# Mutations in a minibinder against a Chloroflexota DUF433 protein

The target, a DUF433 domain-containing protein from a Chloroflexota bacterium: MQQCTKYIVRNPEILGGEPIIRGTRVPVWAVVRTFHYTPDLDYLCEAYPHVARAALEDALAFYESHREELDRLIAENEADDED

The starting minibinder, 80 residues long: RRRLRALSVQVFDSEAELIEFLRENGIDATAEDIERLIDGRRAPRLRRRFRERGLSAAVHPDPKSGRYYLNVFPRRARAQ

Predicted starting complex, target first:
Amino acid sequence: MQQCTKYIVRNPEILGGEPIIRGTRVPVWAVVRTFHYTPDLDYLCEAYPHVARAALEDALAFYESHREELDRLIAENEADDED
Amino acid sequence: RRRLRALSVQVFDSEAELIEFLRENGIDATAEDIERLIDGRRAPRLRRRFRERGLSAAVHPDPKSGRYYLNVFPRRARAQ
């Protein structure tokens, strides 16, 4: 497990090592995408009730310094699967 | 009655509740489909069902509570 910030970590056993909120399987890209469509931190806290507000804020800040990676992860989530 | 819609995050007390919710919304899903969706890009049948409705989705289990969180997003359209 690699600690990137206070609340953001990478664990190769979880989602292939993409950025997640510590102690959860919540990927940073999902938090970012939720906020992109509904830019309201109170809504975000209600959407992720098991995640501290500070951790959600940290995920949004993490995005600003990792935009290329997180944008790519969002695009991969929307891409068609290949069997 | 709960409905599957974009820009939503819904909480289920169990995997079975999540499966029932999807079934009520016309998406047949097995436990295996759900576990594959949790692994992201390795659930092609279930992801296709969401895609057919113009949606994408992710599932985030919380091992402490046993709950399942379903995030539903509109699929990004073509760029042009």

The site on the target comprised an aromatic-rich helical surface (Trp29, Arg33, Tyr37, Tyr43), loops around Arg25 and His50, and an acidic tail from Glu76 onward. The binder laid three strands across the helices and loops and met the tail with arginines. All structures and effects on binding described here were computed, and none was checked by experiment.

## Design 1: His60 to Leu and Pro74 to Met

In the binder's second strand, His60 rested on target Pro27. In the third, Pro74 touched target Tyr37 and hydrogen-bonded through its backbone to target Arg33. Predicted affinity decreased, and the starting design remained the parent sequence. The mutant could not be placed reliably, so its contacts offered no explanation.

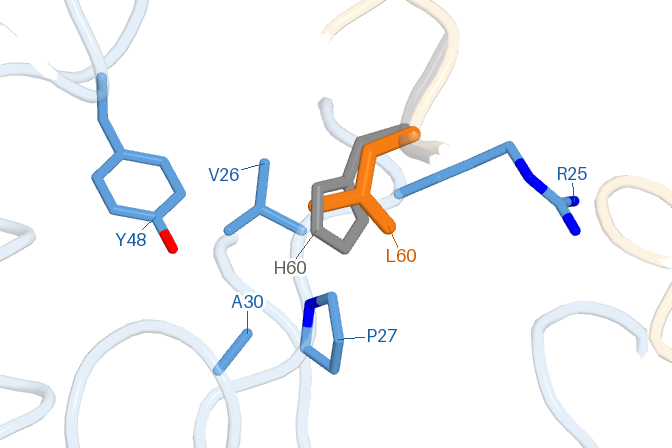
His60 to Leu, overlaid on the parent pose near target Arg25, Pro27 and Tyr48, with the old side chain gray, the new one orange and target residues blue. The close-ups each come from a single predicted structure, whose polar contacts are dashed; only those that persist from model to model count as bonds in the text.

## Design 2: Arg47 to Lys and Phe73 to Leu

Arg47, in the binder's third helix, formed a salt bridge with target Asp81 and hydrogen bonds to the tail's backbone. Phe73, in the third strand, lay against target Trp29, Arg33, Thr34 and Tyr37. Predicted affinity was essentially unchanged, and neither mutation was kept. Lysine preserved the salt bridge without the backbone bonds, while the smaller leucine reached only target Arg33 and Thr34. The lost contacts appeared dispensable in this setting.

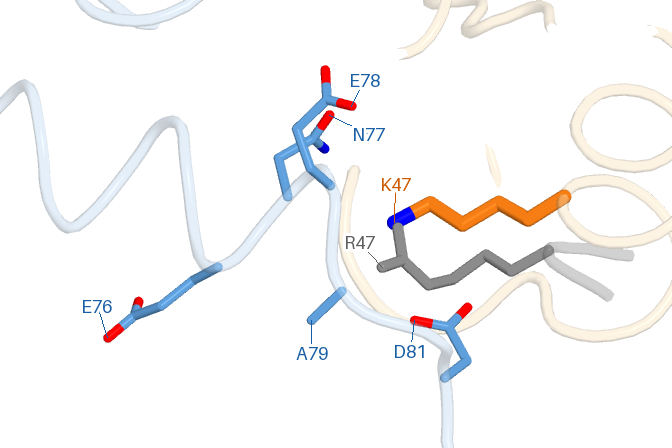
Arg47 to Lys beside target Asn77, Ala79 and Asp81.

## Design 3: Tyr69 to Arg and Phe73 to Trp

Both mutations fell in the third strand, where Tyr69 covered target Pro49 and His50 and Phe73 faced the helical surface. The modelled interface held about level, so the parent sequence stayed. Arginine kept the packing and hydrogen-bonded to target His50 and the Ala47 backbone; tryptophan added contact with target Ala30 and a bond to Thr34. The new bonds may only have repaid the cost of removing water from polar groups.

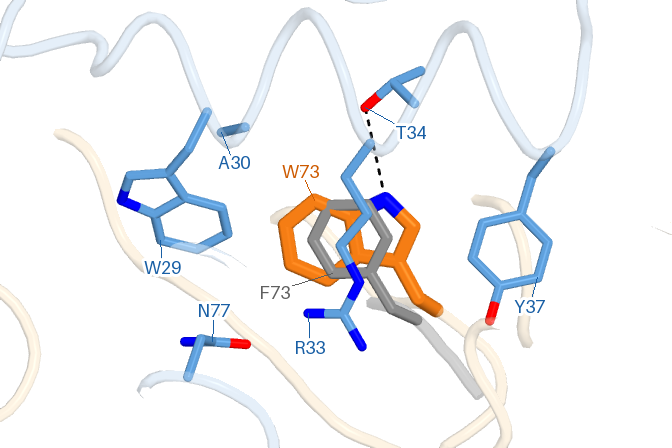
Phe73 to Trp among target Trp29, Ala30, Arg33, Thr34 and Tyr37.

## Design 4: Phe73 to Tyr and Arg75 to Thr

This design added a hydroxyl to the ring facing target Trp29 and Arg33, and replaced a loop arginine paired with target Asp80. It was set aside after a decrease in predicted affinity. No dependable binding mode emerged; a poorly accommodated hydroxyl or the missing charge could have been responsible.

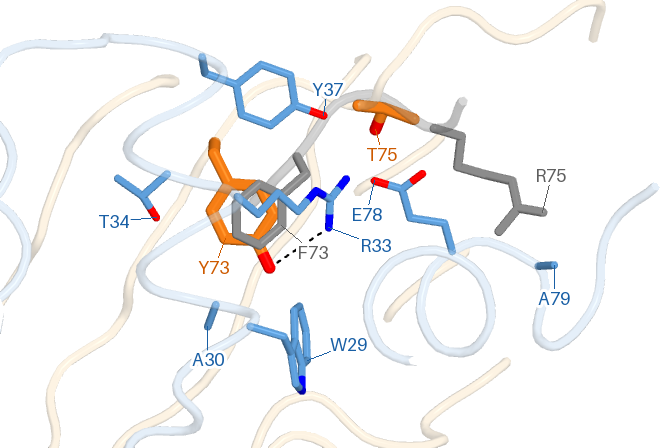
Phe73 to Tyr and Arg75 to Thr, with target Trp29, Arg33, Tyr37 and Glu78.

## Design 5: Ile38 to Leu and His60 to Val

Ile38, in the binder's second helix, grazed target Leu15 and Arg25, while His60 met target Pro27. The modelled interface deteriorated, and the pair was dropped. The binder's placement was uncertain, as in design 1, hinting that aliphatic side chains substitute poorly for the flat, polar ring of His60.

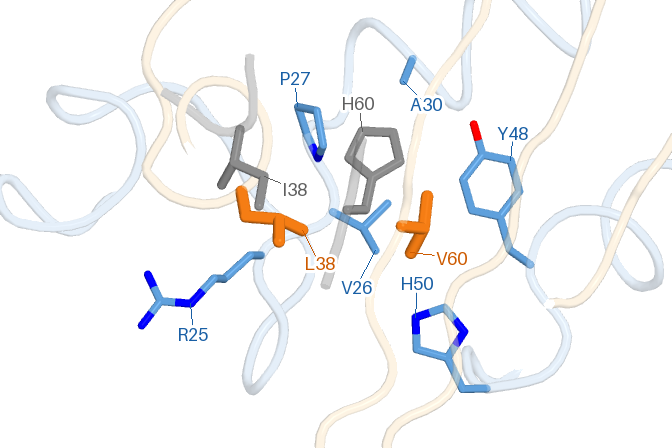
His60 to Val and Ile38 to Leu near target Arg25, Pro27 and Tyr48.

## Design 6: Leu7 to Asn and Val9 to Thr

In the first strand, Leu7 leaned on target Tyr37 and made a backbone hydrogen bond to target Tyr43, and Val9 touched target Ala47. Predicted affinity increased greatly, and this became the parent sequence.

Those contacts survived, and Asn7 added a hydrogen bond to target Thr38. Elsewhere, the binder's Ile38 backbone bonded to target Arg25, and binder Arg42 and Arg47 settled against target Asp81 and Asn77, respectively. Polar side chains of similar size probably suited this hydroxyl-rich patch, although neither mutation was tested alone.

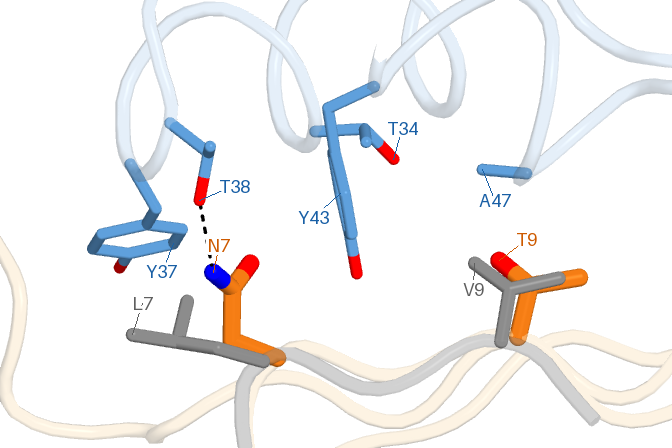
Leu7 to Asn and Val9 to Thr facing target Tyr37, Thr38, Tyr43 and Ala47.

## Design 7: Ile38 to Val and Pro74 to Leu

Both residues hydrogen-bonded through their backbones: Ile38 to target Arg25, and Pro74 to target Arg33 and Tyr37, also resting on the latter. The modelled interface improved, and both mutations were carried forward.

The bonds to target Arg25 and Arg33 persisted, but Leu74 left target Tyr37, binder Asn71 stopped packing against target Tyr48, and binder Asn7 lost its bond to target Thr38. These losses did not explain the gain, though they suggested that the Thr38 bond was not essential.

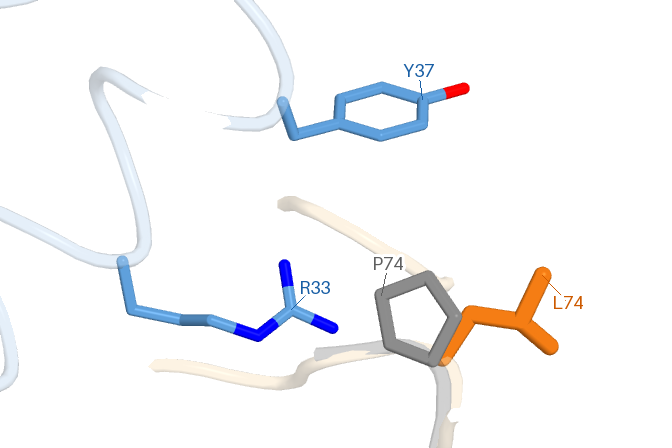
Pro74 to Leu beside target Arg33 and Tyr37.

## Design 8: Arg51 to Gln and Ala57 to Gly

Arg51, in the third helix, formed a salt bridge with target Asp80, and the second-strand backbone at Ala57 bonded to target Asn77. A large decrease in predicted affinity left the parent sequence in place. Glutamine bonded instead to the backbone of target Asn77 and Ala79, glycine held no stable contact, and binder Ser56 lost its packing on the tail. New contacts with target Leu15, Glu18 and Tyr48 apparently could not offset a lost charge pair and a more flexible strand.

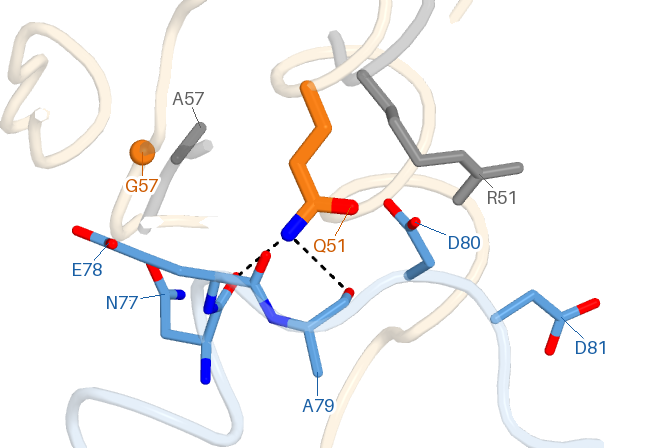
Arg51 to Gln and Ala57 to Gly along target Asn77 through Asp81.

## Design 9: Asn7 to Ala and Phe73 to Tyr

Asn7 contacted target Tyr37 and Tyr43, and Phe73 now sat on target Trp29, Ala30 and Arg33. The modelled interface deteriorated sharply, and the design was discarded. It had no well-defined pose, which cast further suspicion on tyrosine at binder position 73, though shortening Asn7 may also have mattered.

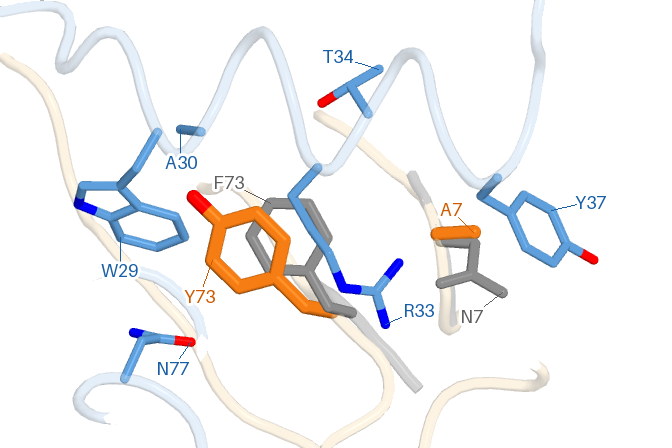
Phe73 to Tyr and Asn7 to Ala, overlaid on the parent pose near target Trp29, Arg33 and Tyr37.

## Design 10: Gly40 to Asp and Ala57 to Asp

Loop residue Gly40 brushed target Leu15, while Ala57 made its backbone bond to target Asn77. Predicted affinity fell steeply, and neither aspartate was retained. No reliable complex was obtained. Added negative charge could have repelled the acidic tail, or the loop may have needed glycine's flexibility.

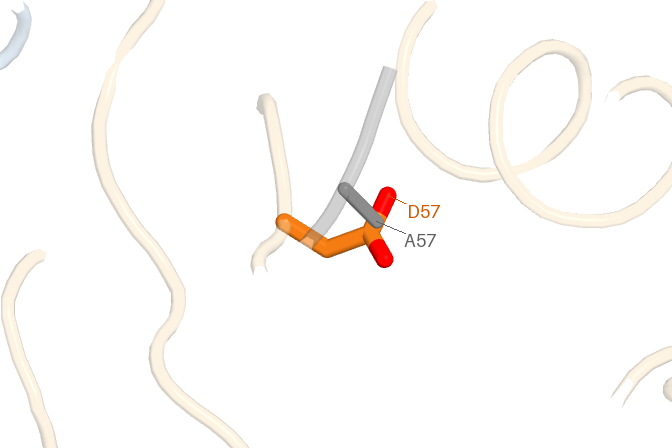
Ala57 to Asp, with no target residue near enough to draw.

## Design 11: Tyr69 to Phe and Phe73 to Tyr

One hydroxyl was removed from the ring on target Pro49 and His50, and another added to the ring on target Trp29, Ala30 and Arg33. The result was a much poorer modelled interface, and the parent sequence stood. As in both earlier designs with Tyr73, the binder's position was unresolved. That pattern implicated the added hydroxyl without isolating it.

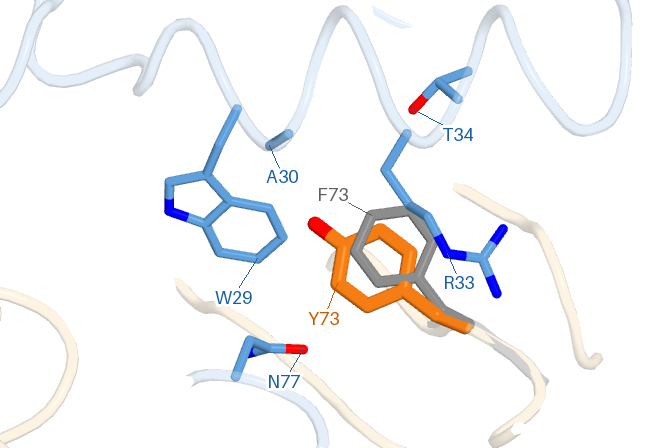
Phe73 to Tyr, superimposed on the parent pose beside target Trp29, Ala30 and Arg33.

## Design 12: Ser8 to Val and Ser56 to Thr

Ser8, in the first strand, scarcely reached target Tyr43. Ser56, in the second, nestled against target Asn77 and Glu78 and hydrogen-bonded to the former. Predicted affinity decreased markedly, so both serines stayed. The model gave no trustworthy arrangement; one possibility was that threonine's extra methyl crowded the tail.

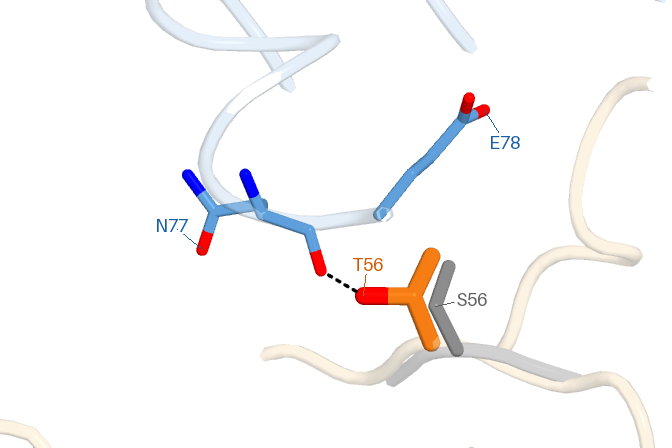
Ser56 to Thr next to target Asn77 and Glu78.

## Design 13: Asn7 to Val and Phe73 to Trp

The amide beside target Tyr37 became a branched hydrocarbon, and the ring on target Trp29, Ala30 and Arg33 grew larger. The modelled interface deteriorated substantially, and the pair was rejected.

Valine added packing on target Tyr43 and tryptophan reached target Tyr37, but the binder shifted, gaining contacts with target Leu15 while its Ser56 released target Asn77 and Glu78. Since Trp73 had been tolerated in design 3, the cost may have come from valine or from the altered parent sequence.

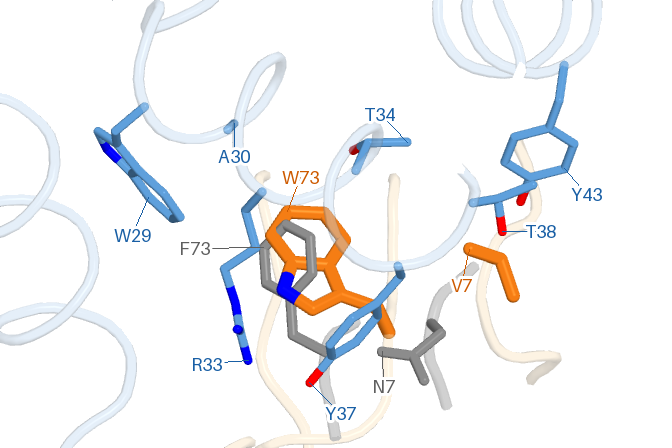
Phe73 to Trp and Asn7 to Val against target Trp29, Arg33, Tyr37 and Tyr43.

## Design 14: Arg42 to His and Leu74 to Gln

Loop residue Arg42 formed a salt bridge with target Asp81, and the Leu74 backbone bonded to target Arg33. Predicted affinity declined, and neither mutation was adopted. Histidine hardly reached the aspartate, whereas glutamine restored the contacts with target Tyr37 that proline had made. Losing the charge pair plausibly outweighed that recovery.

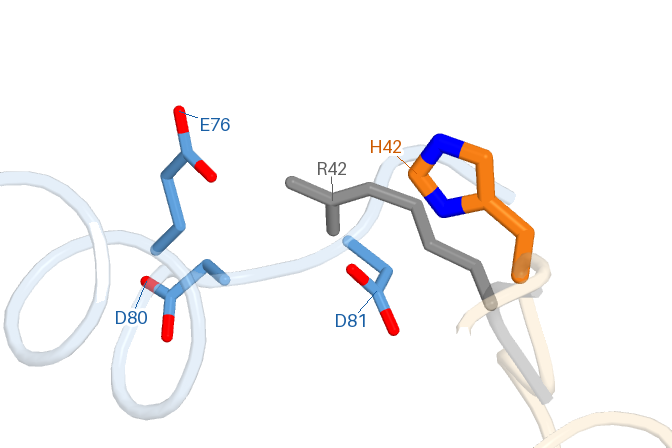
Arg42 to His near target Glu76, Asp80 and Asp81.

## Design 15: Asp33 to Glu and Glu35 to Arg

Both residues lay in the binder's second helix, without lasting contact with the target. Predicted affinity increased, making this the new parent sequence. The replacements made no steady contact either, so the cause was unclear. A more positive binder might have complemented the acidic tail, or the helix might have become more stable.

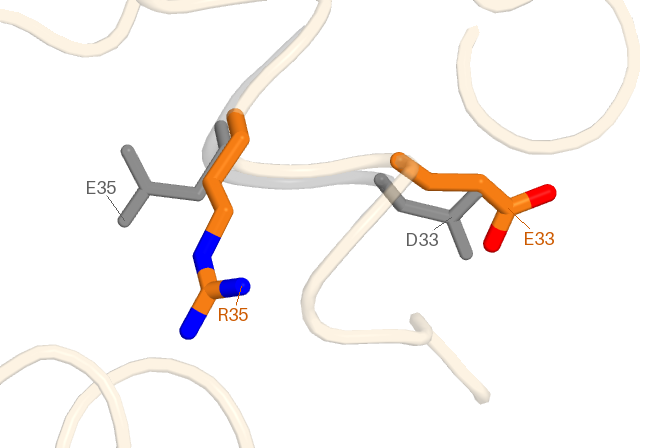
Asp33 to Glu and Glu35 to Arg, with no target residue close enough to show.

## Design 16: His60 to Gln and Arg75 to His

His60 was by now packed against target Arg25, Val26, Pro27 and Tyr48. Arg75 paired with target Asp80 and bonded to the target's Glu78 backbone. The modelled interface worsened severely, and the design was not kept. No credible pose remained, consistent with earlier replacements at either position and with a need for the ring, the charge or both.

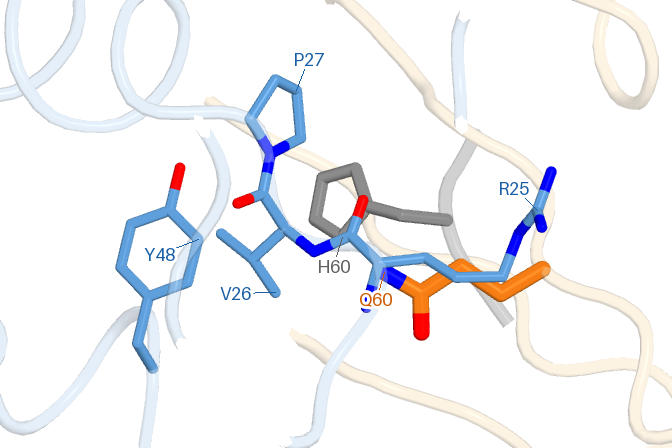
His60 to Gln among target Arg25, Val26, Pro27 and Tyr48.

## Design 17: Pro61 to Leu and Asp62 to Tyr

In the second strand, Pro61 lightly touched target Arg25 and Asp62 lay against target His50. Predicted affinity dropped far below that of the parent sequence, which was retained. The docking was too uncertain to interpret, though larger side chains and the loss of proline's rigidity could have distorted this segment.

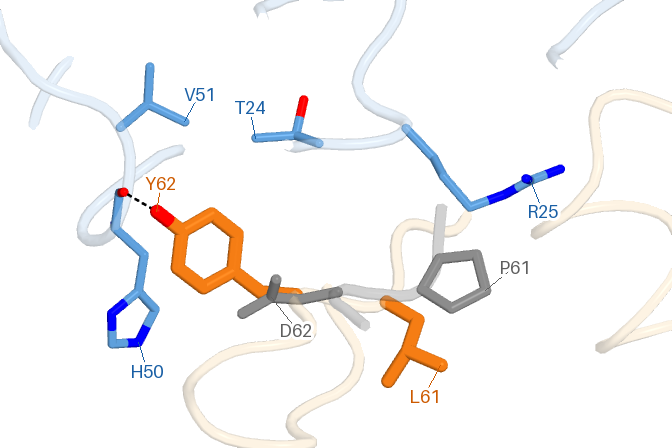
Asp62 to Tyr and Pro61 to Leu near target Arg25 and His50.

## Design 18: Asn7 to Pro and Arg49 to Leu

Asn7 rested on target Tyr37 and made a backbone bond to target Tyr43; Arg49, in the third helix, had no stable target partner. A large deterioration of the modelled interface ruled the pair out. Proline touched target Tyr43 but lost both original interactions. Binder Phe73 gained contact with target Tyr37, and binder Ser56 lost contact with target Glu78. Proline's lack of a backbone NH may have disrupted the strand, and the reduced positive charge may have contributed.

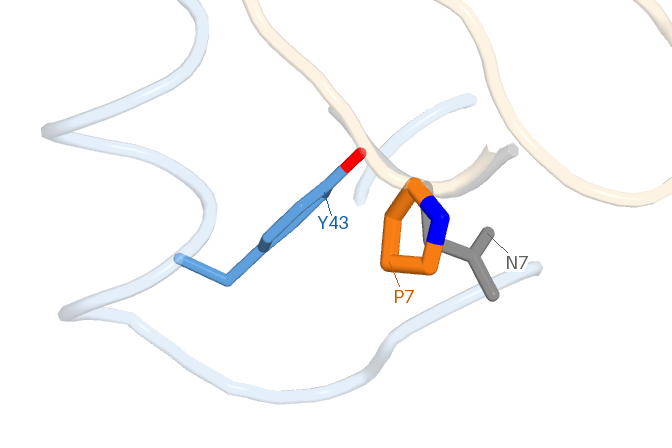
Asn7 to Pro beside target Tyr43, with the parent binder overlaid on the new pose.

## Design 19: Asn7 to Lys and Arg76 to Gln

Asn7 contacted target Tyr37 and Tyr43, while loop residue Arg76 paired with target Glu78 and lay against the like-charged target Arg33. Predicted affinity decreased strongly, and the parent sequence was unchanged. The binder had no settled placement. Any relief of repulsion was perhaps outweighed by the lost salt bridge or by a poor fit for lysine.

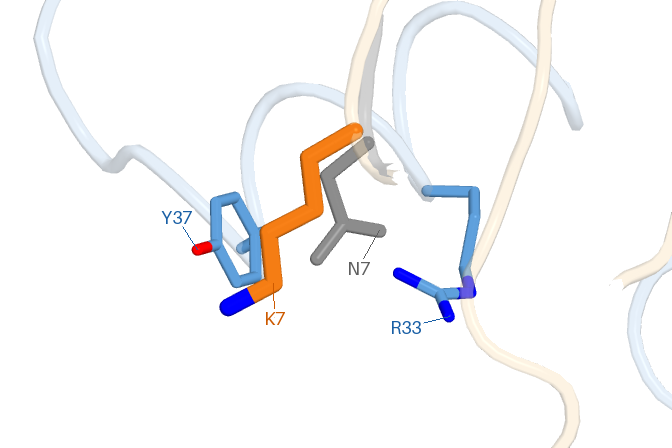
Asn7 to Lys, overlaid on the parent pose near target Arg33 and Tyr37.

## The final sequence and what the predictions favor

Design 15 was the best overall: RRRLRANSTQVFDSEAELIEFLRENGIDATAEEIRRLVDGRRAPRLRRRFRERGLSAAVHPDPKSGRYYLNVFLRRARAQ

It carried Leu7 to Asn, Val9 to Thr, Asp33 to Glu, Glu35 to Arg, Ile38 to Val and Pro74 to Leu. Its interface was modelled with confidence, and its predicted affinity was far above that of the starting design.

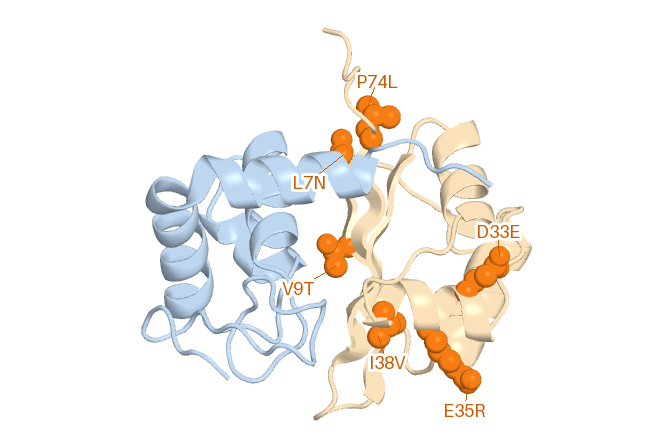
The final complex, with the target pale blue, the binder pale orange and side chains that differ from the start as orange spheres.

Because mutations came in pairs, preferences at single positions remain inferences. The predictions favored a binder that met the target's acidic tail with arginines at positions 42, 47, 51, 75 and 76, although lysine was tolerated at 47. Small binder residues, Ser56 and Ala57, held target Asn77 close.

On the target's helices, the favored binder residues were the compact, polar Asn7 and Thr9, together with Phe73 against target Trp29, Ala30 and Arg33. At the loops, binder His60 covered target Pro27 and its neighbors, and binder Asp62 and Tyr69 met target His50. Binder Val38 and Leu74 contributed backbone bonds. Binder Asp39, Ala58 and Asn71 contacted target Arg25, Trp29 and Tyr48, respectively, but were never varied.

The predictions argued against replacing binder His60, placing tyrosine at 73, exchanging Asn7 for alanine, valine, proline or lysine, adding bulk at 56, 61 or 62, and removing positive charge or adding acids near the target's tail. Extra contacts alone were a poor guide to predicted affinity, and the favored designs kept the helices, loops and tail engaged together.